# Reshaping a nanobody paratope, one round at a time

Our target is phosphoribosyl 1,2-cyclic phosphate phosphodiesterase from Pseudomonadota.

Target sequence: MKVTMLGCGTSVGVPALGNAGWGKCDPSNPKNRRQRCAILVEKDGFNLLVDAGPDIRNQLLAAGNPRIHAVLITHTHADHVAGLDDLRTFYWPDRIKIPVYGTASTLDELKSRFYYLFVKNERSPTYFEPSLEVNQISPGDRLEIGGIDVKVLRQFHGRIESLGFVFDEKLGYSTDVVDMPEESFAELHDLHTWIVEGLRATEHQAHAHFDLTFSWIERLKPQMAYLTHLGLEADYDETTAICPDGVEPGYDGLSITL

Starting nanobody, numbered sequentially along the chain: QVQLQESGGGLVQAGGSLRLSCAASGRTDSIYAMGWFRKAPGKEREFVAAINLDDGNTYYADSVKGRFAFSRDNAKNTVYLQMNSLKPEDTAVYYCVAIAPVLTNSGSSVTAFYWGQGTQVTVSS

Predicted complex (target, then binder):
Amino acid sequence: MKVTMLGCGTSVGVPALGNAGWGKCDPSNPKNRRQRCAILVEKDGFNLLVDAGPDIRNQLLAAGNPRIHAVLITHTHADHVAGLDDLRTFYWPDRIKIPVYGTASTLDELKSRFYYLFVKNERSPTYFEPSLEVNQISPGDRLEIGGIDVKVLRQFHGRIESLGFVFDEKLGYSTDVVDMPEESFAELHDLHTWIVEGLRATEHQAHAHFDLTFSWIERLKPQMAYLTHLGLEADYDETTAICPDGVEPGYDGLSITL
Amino acid sequence: QVQLQESGGGLVQAGGSLRLSCAASGRTDSIYAMGWFRKAPGKEREFVAAINLDDGNTYYADSVKGRFAFSRDNAKNTVYLQMNSLKPEDTAVYYCVAIAPVLTNSGSSVTAFYWGQGTQVTVSS
């Protein structure tokens, strides 16, 4: 199994548009150029995408333009879903709809924002067909997607929930998270790799800051952890210097074989 | 669960023909699509042919249209790919796929993909 960090930046990316720019990130370090969060999980020719943010076209082209077979959505913030339309071109050659997995509330919101991707109506041009398919999952679910074992985890993301995932009992993915219930922590013990949010040094109401994330890593004891959803204050070299042994900041294009 | 058994691969000269078979077993009553993908050395897995089992519509990659023909035997839960006028560029491992619903432990119906082990097709010039 192989995972690629397609993007590891905060909701506005690094650099951010406008006057925010690079923040504290060194512009000369290419590992500080961060697209919005997404991962690609590959196993035996099956390509499982987690999130489809605004950068998804560039991210997939950089990953070699793989055919996406399925998509997991963590939650409906724009930085995780705004690129969903770009996936429709995968449907054209094979007419196999891409299953999109999410909670009931996530899927209802996606159907509202991207109605034409999921539902054909009489106003649609005859050459334009729905290319995506809703697939409801819930926290605590365990399922197999294209030969990949997936556990669905509840996460708290400020005033909303987000989904975390465990793949093949080896890889954890926990973005947009500030806390989790104990049943979610129980599934994250002793992983080969944990990709986990580390936004910045100071506390945030909706995102784990470095000290919180490091306390989780010490508790859960993954072999390796990589920080994602890195903010404008999280310079790669400075963040590396404060990481415990077995913890590194992520960067766009980071690839791990599990 | 659905299990797929592929057969009919082998070595053939250019211009020749092969017929691939894919037999589905297990919970086959819910399968609503079946198809073939192929992987050539140094290429990504690519679509070859598919059938929607609800309406009987078939779909083909442009590279195989007019040369390959998809058929099925509903009584045996088996699909076939008749491959005619084979070319060296058709050399690949051919994978059968079945698409069916599966229940999550919370009772939601979600799409499942089932892959066969693959069968080698080699077309010599």
């Amino acid at each position: 199994m192989k995972v690629t960090m397609l993007g590891c930046g905060t909701s506005v990316g690094v650099p951010a548009l406008g006057n925010a720019g690079w923040g504290k990130c060194d512009p000369s370090n290419p590992k500080n150029r961060r697209q919005r969060c997404a991962i690609l999980v590959e196993k035996d020719g099956f390509n499982l995408l987690v999130d489809a943010g605004p950068d998804i076209r560039n991210q997939l082209l950089a990953a070699g333009n793989p055919r996406i077979h399925a998509v997991l959505i963590t939650h409906t913030h724009a930085d995780h879903v705004a690129g969903l339309d770009d996936l429709r071109t995968f449907y054209w050659p094979d007419r196999i709809k891409i299953p999109v997995y999410g909670t009931a509330s996530t899927l209802d919101e996606l159907k509202s924002r991207f109605y034409y991707l999921f539902v054909k109506n009489e106003r649609s041009p005859t050459y334009f067909e729905p290319s995506l398919e809703v697939n409801q999952i819930s926290p605590g679910d365990r399922l197999e997607i294209g030969g990949i074992d997936v556990k669905v985890l509840r996460q708290f993301h400020g005033r909303i929930e987000s989904l975390g995932f465990v793949f093949d009992e080896k890889l954890g993915y926990s973005t947009d998270v500030v806390d989790m219930p104990e049943e979610s922590f129980a599934e994250l013990h002793d992983l080969h790799t944990w990709i986990v949010e580390g936004l910045r040094a100071t506390e945030h109401q909706a995102h784990a800051h470095f000290d919180l994330t490091f306390s989780w890593i010490e508790r859960l004891k993954p072999q390796m952890a990589y920080l994602t959803h890195l903010g404008l204050e999280a310079d790669y070299d400075e963040t590396t210097a404060i990481c415990p042994d077995g913890v590194e900041p992520g960067y766009d294009g980071l690839s791990i074989t599990l | 669960q659905v299990q797929l058994q592929e057969s009919g691969g082998g070595l053939v000269q250019a211009g020749g023909s092969l017929r691939l078979s894919c037999a589905a077993s297990g919970r086959t009553d819910s399968i609503y699509a079946m198809g073939w993908f192929r992987k050539a050395p140094g290429k990504e897995r690519e679509f070859v042919a598919a059938i929607n089992l609800d309406d009987g519509n078939t779909y083909y990659a442009d590279s195989v249209k007019g040369r390959f023909a998809f058929s099925r035997d509903n009584a045996k839960n088996t699909v076939y790919l008749q491959m005619n006028s084979l070319k060296p560029e058709d050399t690949a491992v051919y994978y059968c796929v079945a698409i069916a619903p599966v229940l999550t432990n919370s009772g939601s119906s979600v799409t499942a993909f089932y892959w066969g082990q693959g069968t080698q097709v080699t077309v010599s010039s």

All structures here are computed, and every outcome is a predicted change in binding, not one measured at the bench.

## I99→P, S108→W and V110→I

We open with three mutations in the binder's CDR3, and together they are predicted to be severely damaging. The running best stays the starting design. In it, I99 packs against the target's I96, S108 rests on Q136, and V110 sits against Y101 and N135. With all three changed, the model no longer places the binder reliably, so the new contacts can't be read. Proline restricts the backbone and tryptophan is far bulkier than serine; either could plausibly disturb the loop, but this round can't separate them.

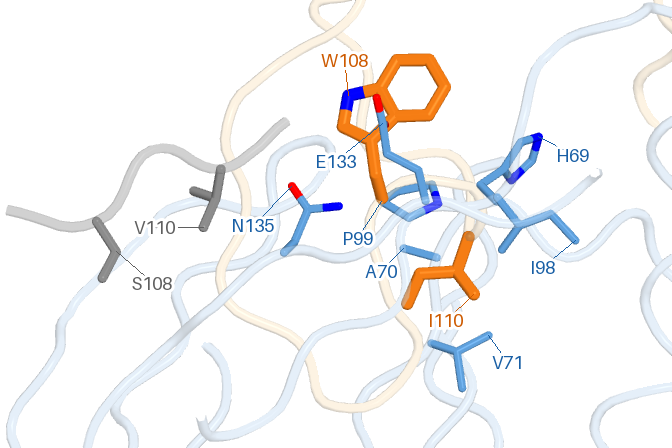
V110→I and S108→W laid onto the earlier design's pose, near H69, V71, P99, E133 and N135 of the target; old side chains are gray, new ones orange and target residues blue. These views use one predicted model apiece and draw its polar contacts as dashes; a bond that most other predictions lack is treated as absent in the text.

## S106→K and T111→N

Next come two more CDR3 mutations, and the pair is predicted to be severely damaging, so the starting design carries on. S106 hydrogen-bonds to the target's D141 through both its backbone and its side chain. T111 packs on P99, pairs through its backbone with Y101 and N135, and adds side-chain hydrogen bonds to E133 and N135. The model finds no dependable arrangement for the double mutant. Asparagine is polar like threonine, so polarity alone is probably not enough at 111, though lysine at 106 may share the blame.

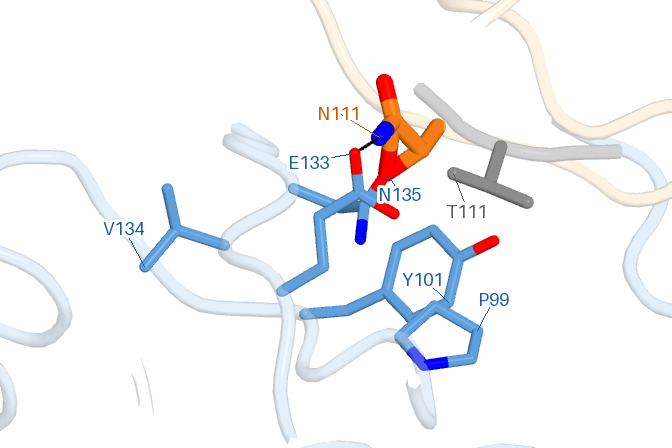
T111→N beside P99, Y101, E133, V134 and N135 of the target.

## T104→S and T111→Y

Here T104 becomes a slightly smaller residue and T111 a much larger one. The combination is predicted to be severely damaging, and the running best does not move. T104 in CDR3 touches D141 and hydrogen-bonds to it; T111 has the P99, Y101, E133 and N135 contacts we have just met. Again the predicted complex is too uncertain to interpret. Serine keeps threonine's hydroxyl, so the bulk of tyrosine at 111 is the likelier problem, but that is an inference from a paired change.

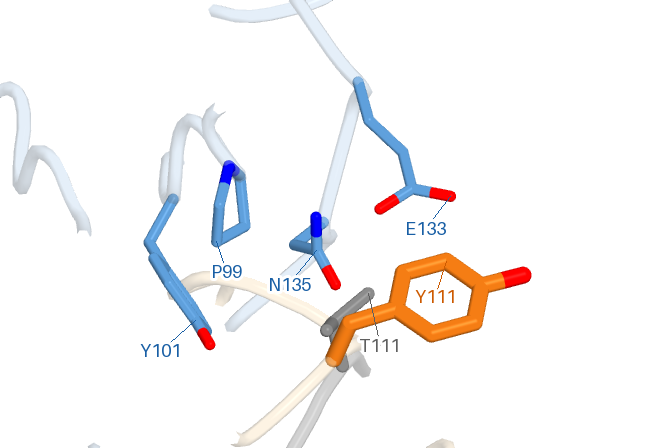
T111→Y laid onto the earlier design's pose, with P99, Y101, E133 and N135 of the target.

## F113→I

Now a single mutation, near the end of CDR3. F113→I is predicted to be plainly damaging, and the starting design remains the one to beat. F113 packs on the target's F46, I96 and P99, a greasy patch shared between strand and loop residues. The isoleucine version gives no pose we can trust. Isoleucine is hydrophobic too, so what is missing is probably the broad aromatic ring.

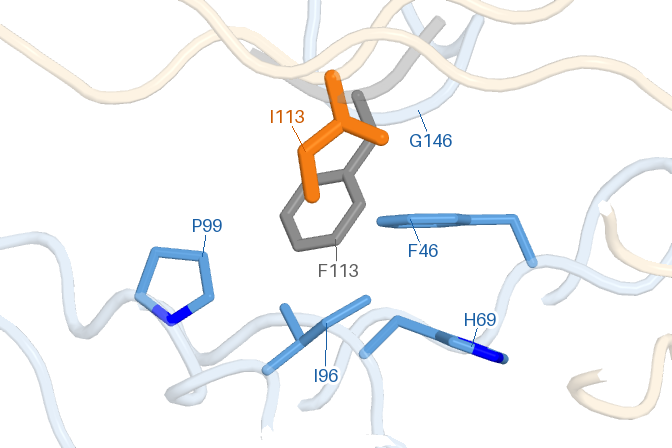
F113→I near F46, H69, I96, P99 and G146 of the target.

## V110→A

Another single mutation, this time trimming a side chain. V110→A is predicted to be severely damaging, and it is not carried forward. V110 lies in the CDR3 stretch that runs along the target's strands, packing on Y101 and N135. With alanine the modelled placement becomes unreliable. The likely reason is size: alanine has less hydrophobic surface to offer those two residues.

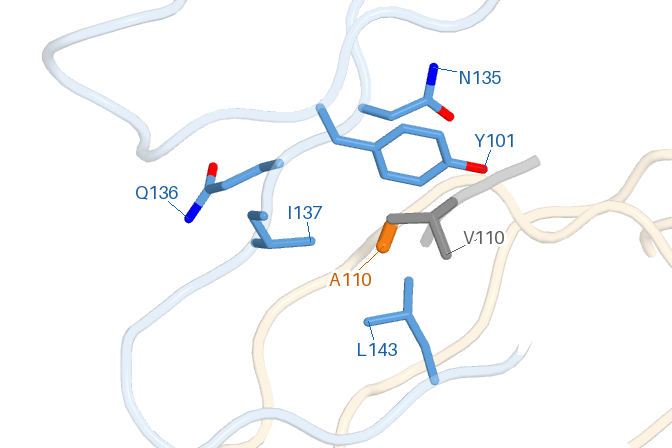
V110→A near Y101, N135, Q136, I137 and L143 of the target.

## S106→G, S108→T and S109→A

Three CDR3 serines change together, and the set is predicted to be severely damaging. We stay with the starting design. S106 makes its two kinds of hydrogen bond to D141, S108 packs on Q136, and S109 only grazes N135. Once more, no credible pose emerges. Glycine has no side chain to hydrogen-bond with D141, which may contribute, but the round doesn't tell us how the damage divides among the three.

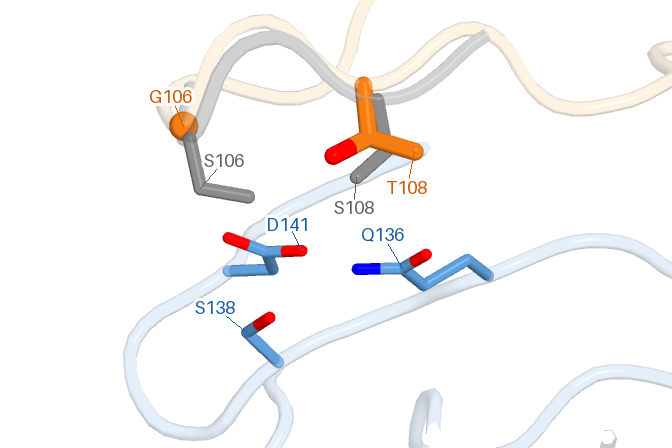
S106→G and S108→T near Q136, S138 and D141 of the target.

## N105→D

This is about as small as a mutation gets: an amide becomes an acid of nearly the same size. N105→D is predicted to be severely damaging, and the running best is unchanged. The side chain of N105, in CDR3, hydrogen-bonds to the backbone of the target's G140 and R142 while packing on D141. The aspartate version has no trustworthy placement. A plausible cause is charge, because the new acid would sit close to the acidic D141.

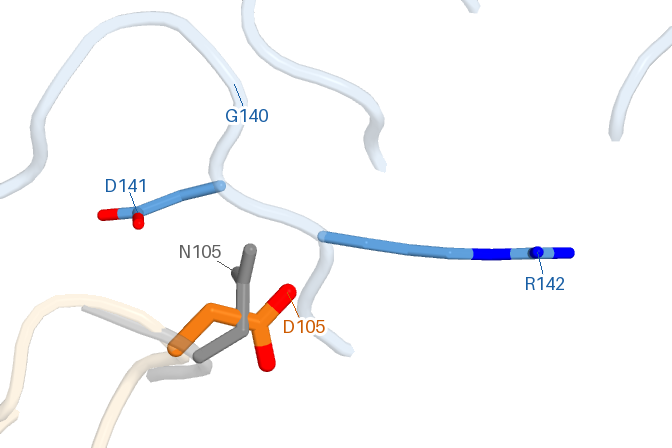
N105→D beside G140, D141 and R142 of the target.

## S108→N and F113→W

Two CDR3 positions we have already visited change together, and the pair is predicted to be advantageous. It becomes the new running best, so N108 and W113 are carried forward. N108 still packs on Q136, as S108 does. W113 keeps F46 and I96, gives up P99 and picks up H69. The larger aromatic surface of tryptophan may suit this patch, but the two mutations arrive together and neither can claim the gain alone.

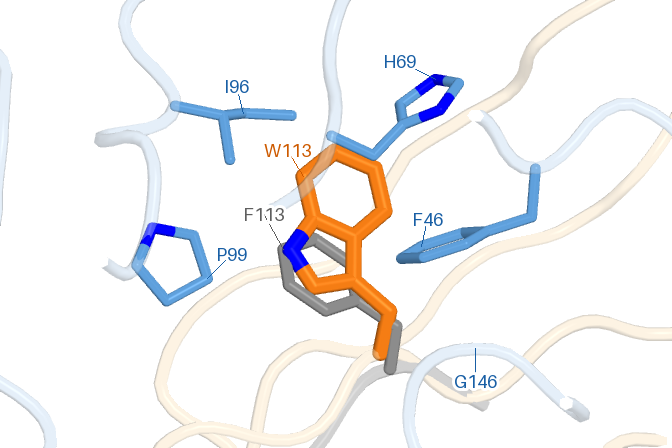
F113→W near F46, H69, I96, P99 and G146 of the target.

## Y32→F, N105→R and W113→F

From the new running best, we change one residue in CDR1 and two in CDR3. Together they are predicted to be severely damaging, and N108 with W113 stays in place. Beforehand, Y32 only brushes the target's E133, N105 holds the backbone of G140 and R142, and W113 covers F46, H69 and I96. Afterwards the model can't seat the binder with any assurance. Arginine is much larger than asparagine and may not fit the same spot, though the other two changes blur that reading.

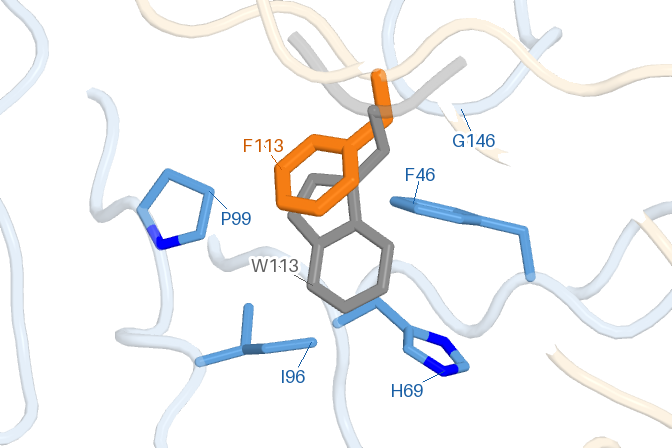
W113→F near F46, H69, I96, P99 and G146 of the target.

## D54→E

We move to CDR2 for a single mutation that lengthens an acidic side chain. D54→E is predicted to be tolerated, with essentially no change, and the running best keeps D54. Neither residue makes a lasting contact with the target. Charge is preserved and nothing is touched, so a neutral result is what we would expect.

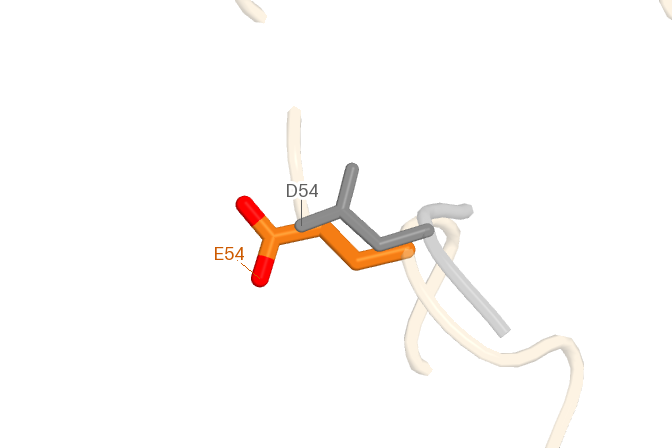
D54→E, with no target residue close enough to be drawn.

## N105→T and W113→F

Two CDR3 positions return with a new partnership. The pair is predicted to be plainly damaging, and the running best holds. This time the pose is readable. T105 still hydrogen-bonds to the backbone of R142 and gains a bond to D141, but loses the one to G140. F113 touches F46 and P99, leaving H69 and I96. Phenylalanine's smaller aromatic surface may account for part of the loss; the change at 105 may account for the rest.

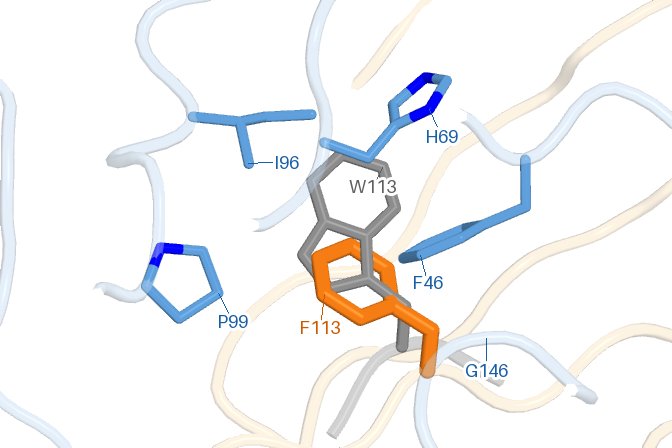
W113→F near F46, H69, I96, P99 and G146 of the target.

## T104→Y and W113→Q

One CDR3 residue gains a ring while another loses one. The combination is predicted to be severely damaging, so neither change is kept. In the running best, T104 packs on D141 and W113 on F46, H69 and I96. The mutant's position on the target is left unresolved. Glutamine is polar and not aromatic, a poor match for F46 and I96, although the bulky tyrosine at 104 could also be at fault.

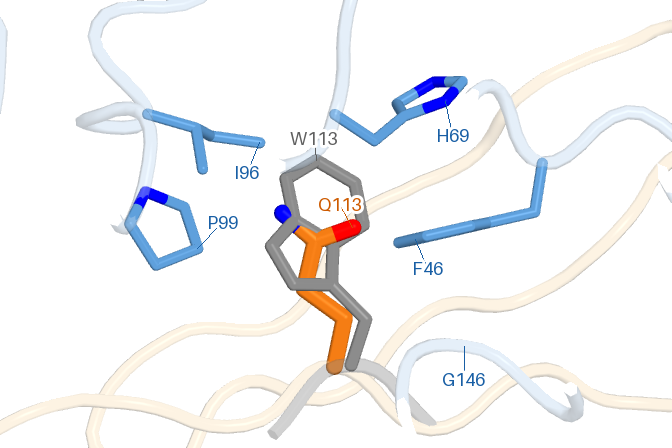
W113→Q laid onto the earlier design's pose, near F46, H69, I96, P99 and G146 of the target.

## A112→S

A single hydroxyl is added in CDR3, next to W113. A112→S is predicted to be strongly advantageous, and S112 joins the running best. A112 has no lasting contact with the target; the side chain of S112 hydrogen-bonds to the backbone of E144 and G146. Elsewhere, T104 now packs on L143, while N108 lets go of Q136. Since this mutation stands alone, the gain belongs to it, and the new hydrogen bonds are the likely reason.

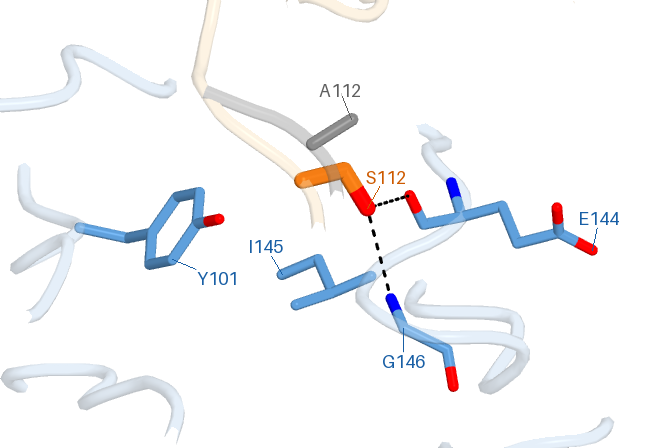
A112→S near Y101, E144, I145 and G146 of the target.

## A50→G and V110→I

One CDR2 residue shrinks and one CDR3 residue grows. The pair is predicted to be tolerated, about level with the running best, which keeps A50 and V110. A50 merely grazes D94, and G50 loses even that. I110 holds Y101 and N135 and also reaches L143. N52 gains a hydrogen bond to the backbone of R95, and N108 is back on Q136. Isoleucine keeps the hydrophobic character of valine, which may be why position 110 accepts it here, yet the extra contacts bring no predicted gain.

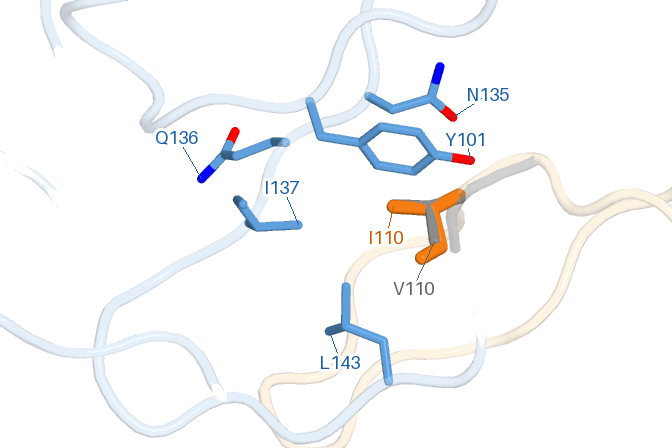
V110→I near Y101, N135, Q136, I137 and L143 of the target.

## A33→I, N52→H and P101→K

Now one mutation in each CDR, all at positions without a steady contact in the running best. The trio is predicted to be advantageous, and I33, H52 and K101 are carried forward. I33 packs on I96. H52 packs on R95 and hydrogen-bonds to its backbone. K101 forms a salt bridge with E133, which Y32 now hydrogen-bonds as well. W113 gives up some contact with R67 and H69, and T104 leaves L143. Opposite charges at K101 and E133 offer one plausible benefit, but the three mutations can't be ranked.

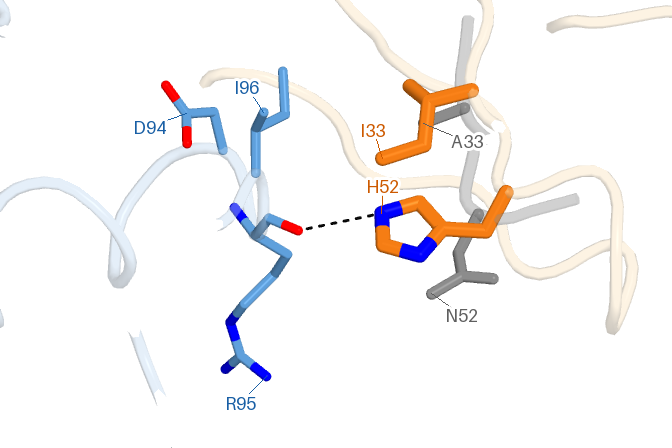
N52→H and A33→I near D94, R95 and I96 of the target.

## H52→K and W113→V

We return to one CDR2 and one CDR3 position. The pair is predicted to be severely damaging, and H52 and W113 stay. K52 has no steady contact, where H52 holds R95. V113 keeps F46 and gains a backbone hydrogen bond with G146, but loses H69 and I96; I33 also leaves I96, and S112 loses its bond to G146. New hydrogen bonds from T104 to D141 and from N108 to Q136 and S138 don't rescue the prediction. Lysine near the like-charged R95 and the loss of an aromatic at 113 are both reasonable suspects.

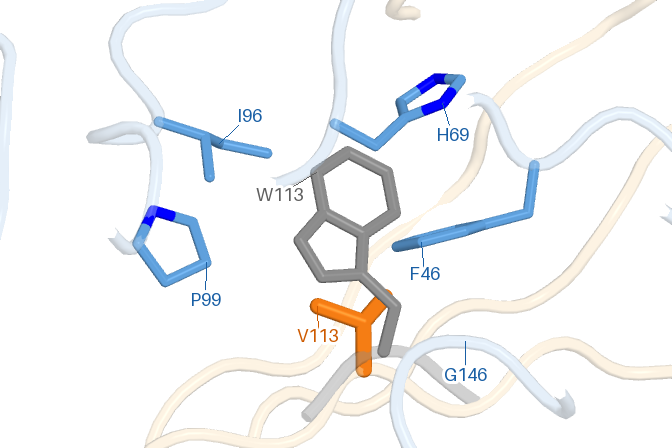
W113→V near F46, H69, I96, P99 and G146 of the target.

## Where the design ends up

The overall best is the version carrying A33→I, N52→H, P101→K, S108→N, A112→S and F113→W, predicted to be far better than the start.

Final nanobody: QVQLQESGGGLVQAGGSLRLSCAASGRTDSIYIMGWFRKAPGKEREFVAAIHLDDGNTYYADSVKGRFAFSRDNAKNTVYLQMNSLKPEDTAVYYCVAIAKVLTNSGNSVTSWYWGQGTQVTVSS

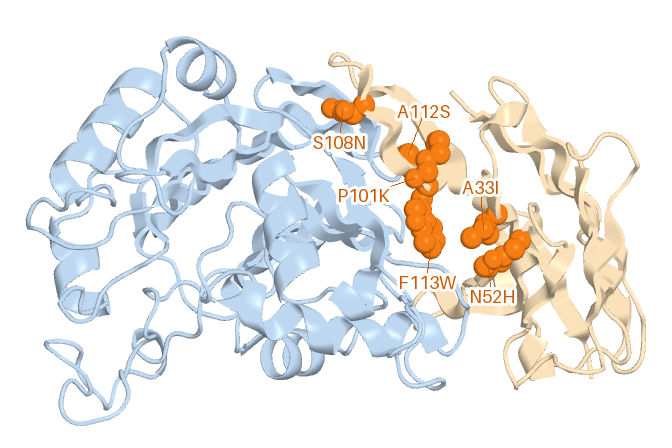
The whole final complex, with the target pale blue, the binder pale orange and the side chains that differ from the start shown as orange spheres.

## What this target wants from a binder

The predictions favor a CDR3 that lies along the target's strands. At binder position 113, they favor a large aromatic facing F46 and I96: isoleucine fails alone, and valine and glutamine fail in company. Tryptophan looks better than phenylalanine, but always with another change alongside.

At 110, keep a branched hydrophobic; valine works, isoleucine is tolerated in one pair, and alanine is too small. At 112, a small hydroxyl side chain reaching the backbone of E144 and G146 is the clearest single gain.

Near D141, keep N105 and avoid an acid there. T104, S106 and T111 are best left alone: every replacement tried falls in a damaging combination, so the warning is real but not isolated.

Around the edges, the predictions favor a hydrophobic at 33 for I96, histidine at 52 for R95, and a positive charge at 101 for E133, as a set whose shares are unknown. Position 54, out of contact, offers little to gain from swapping one acid for another.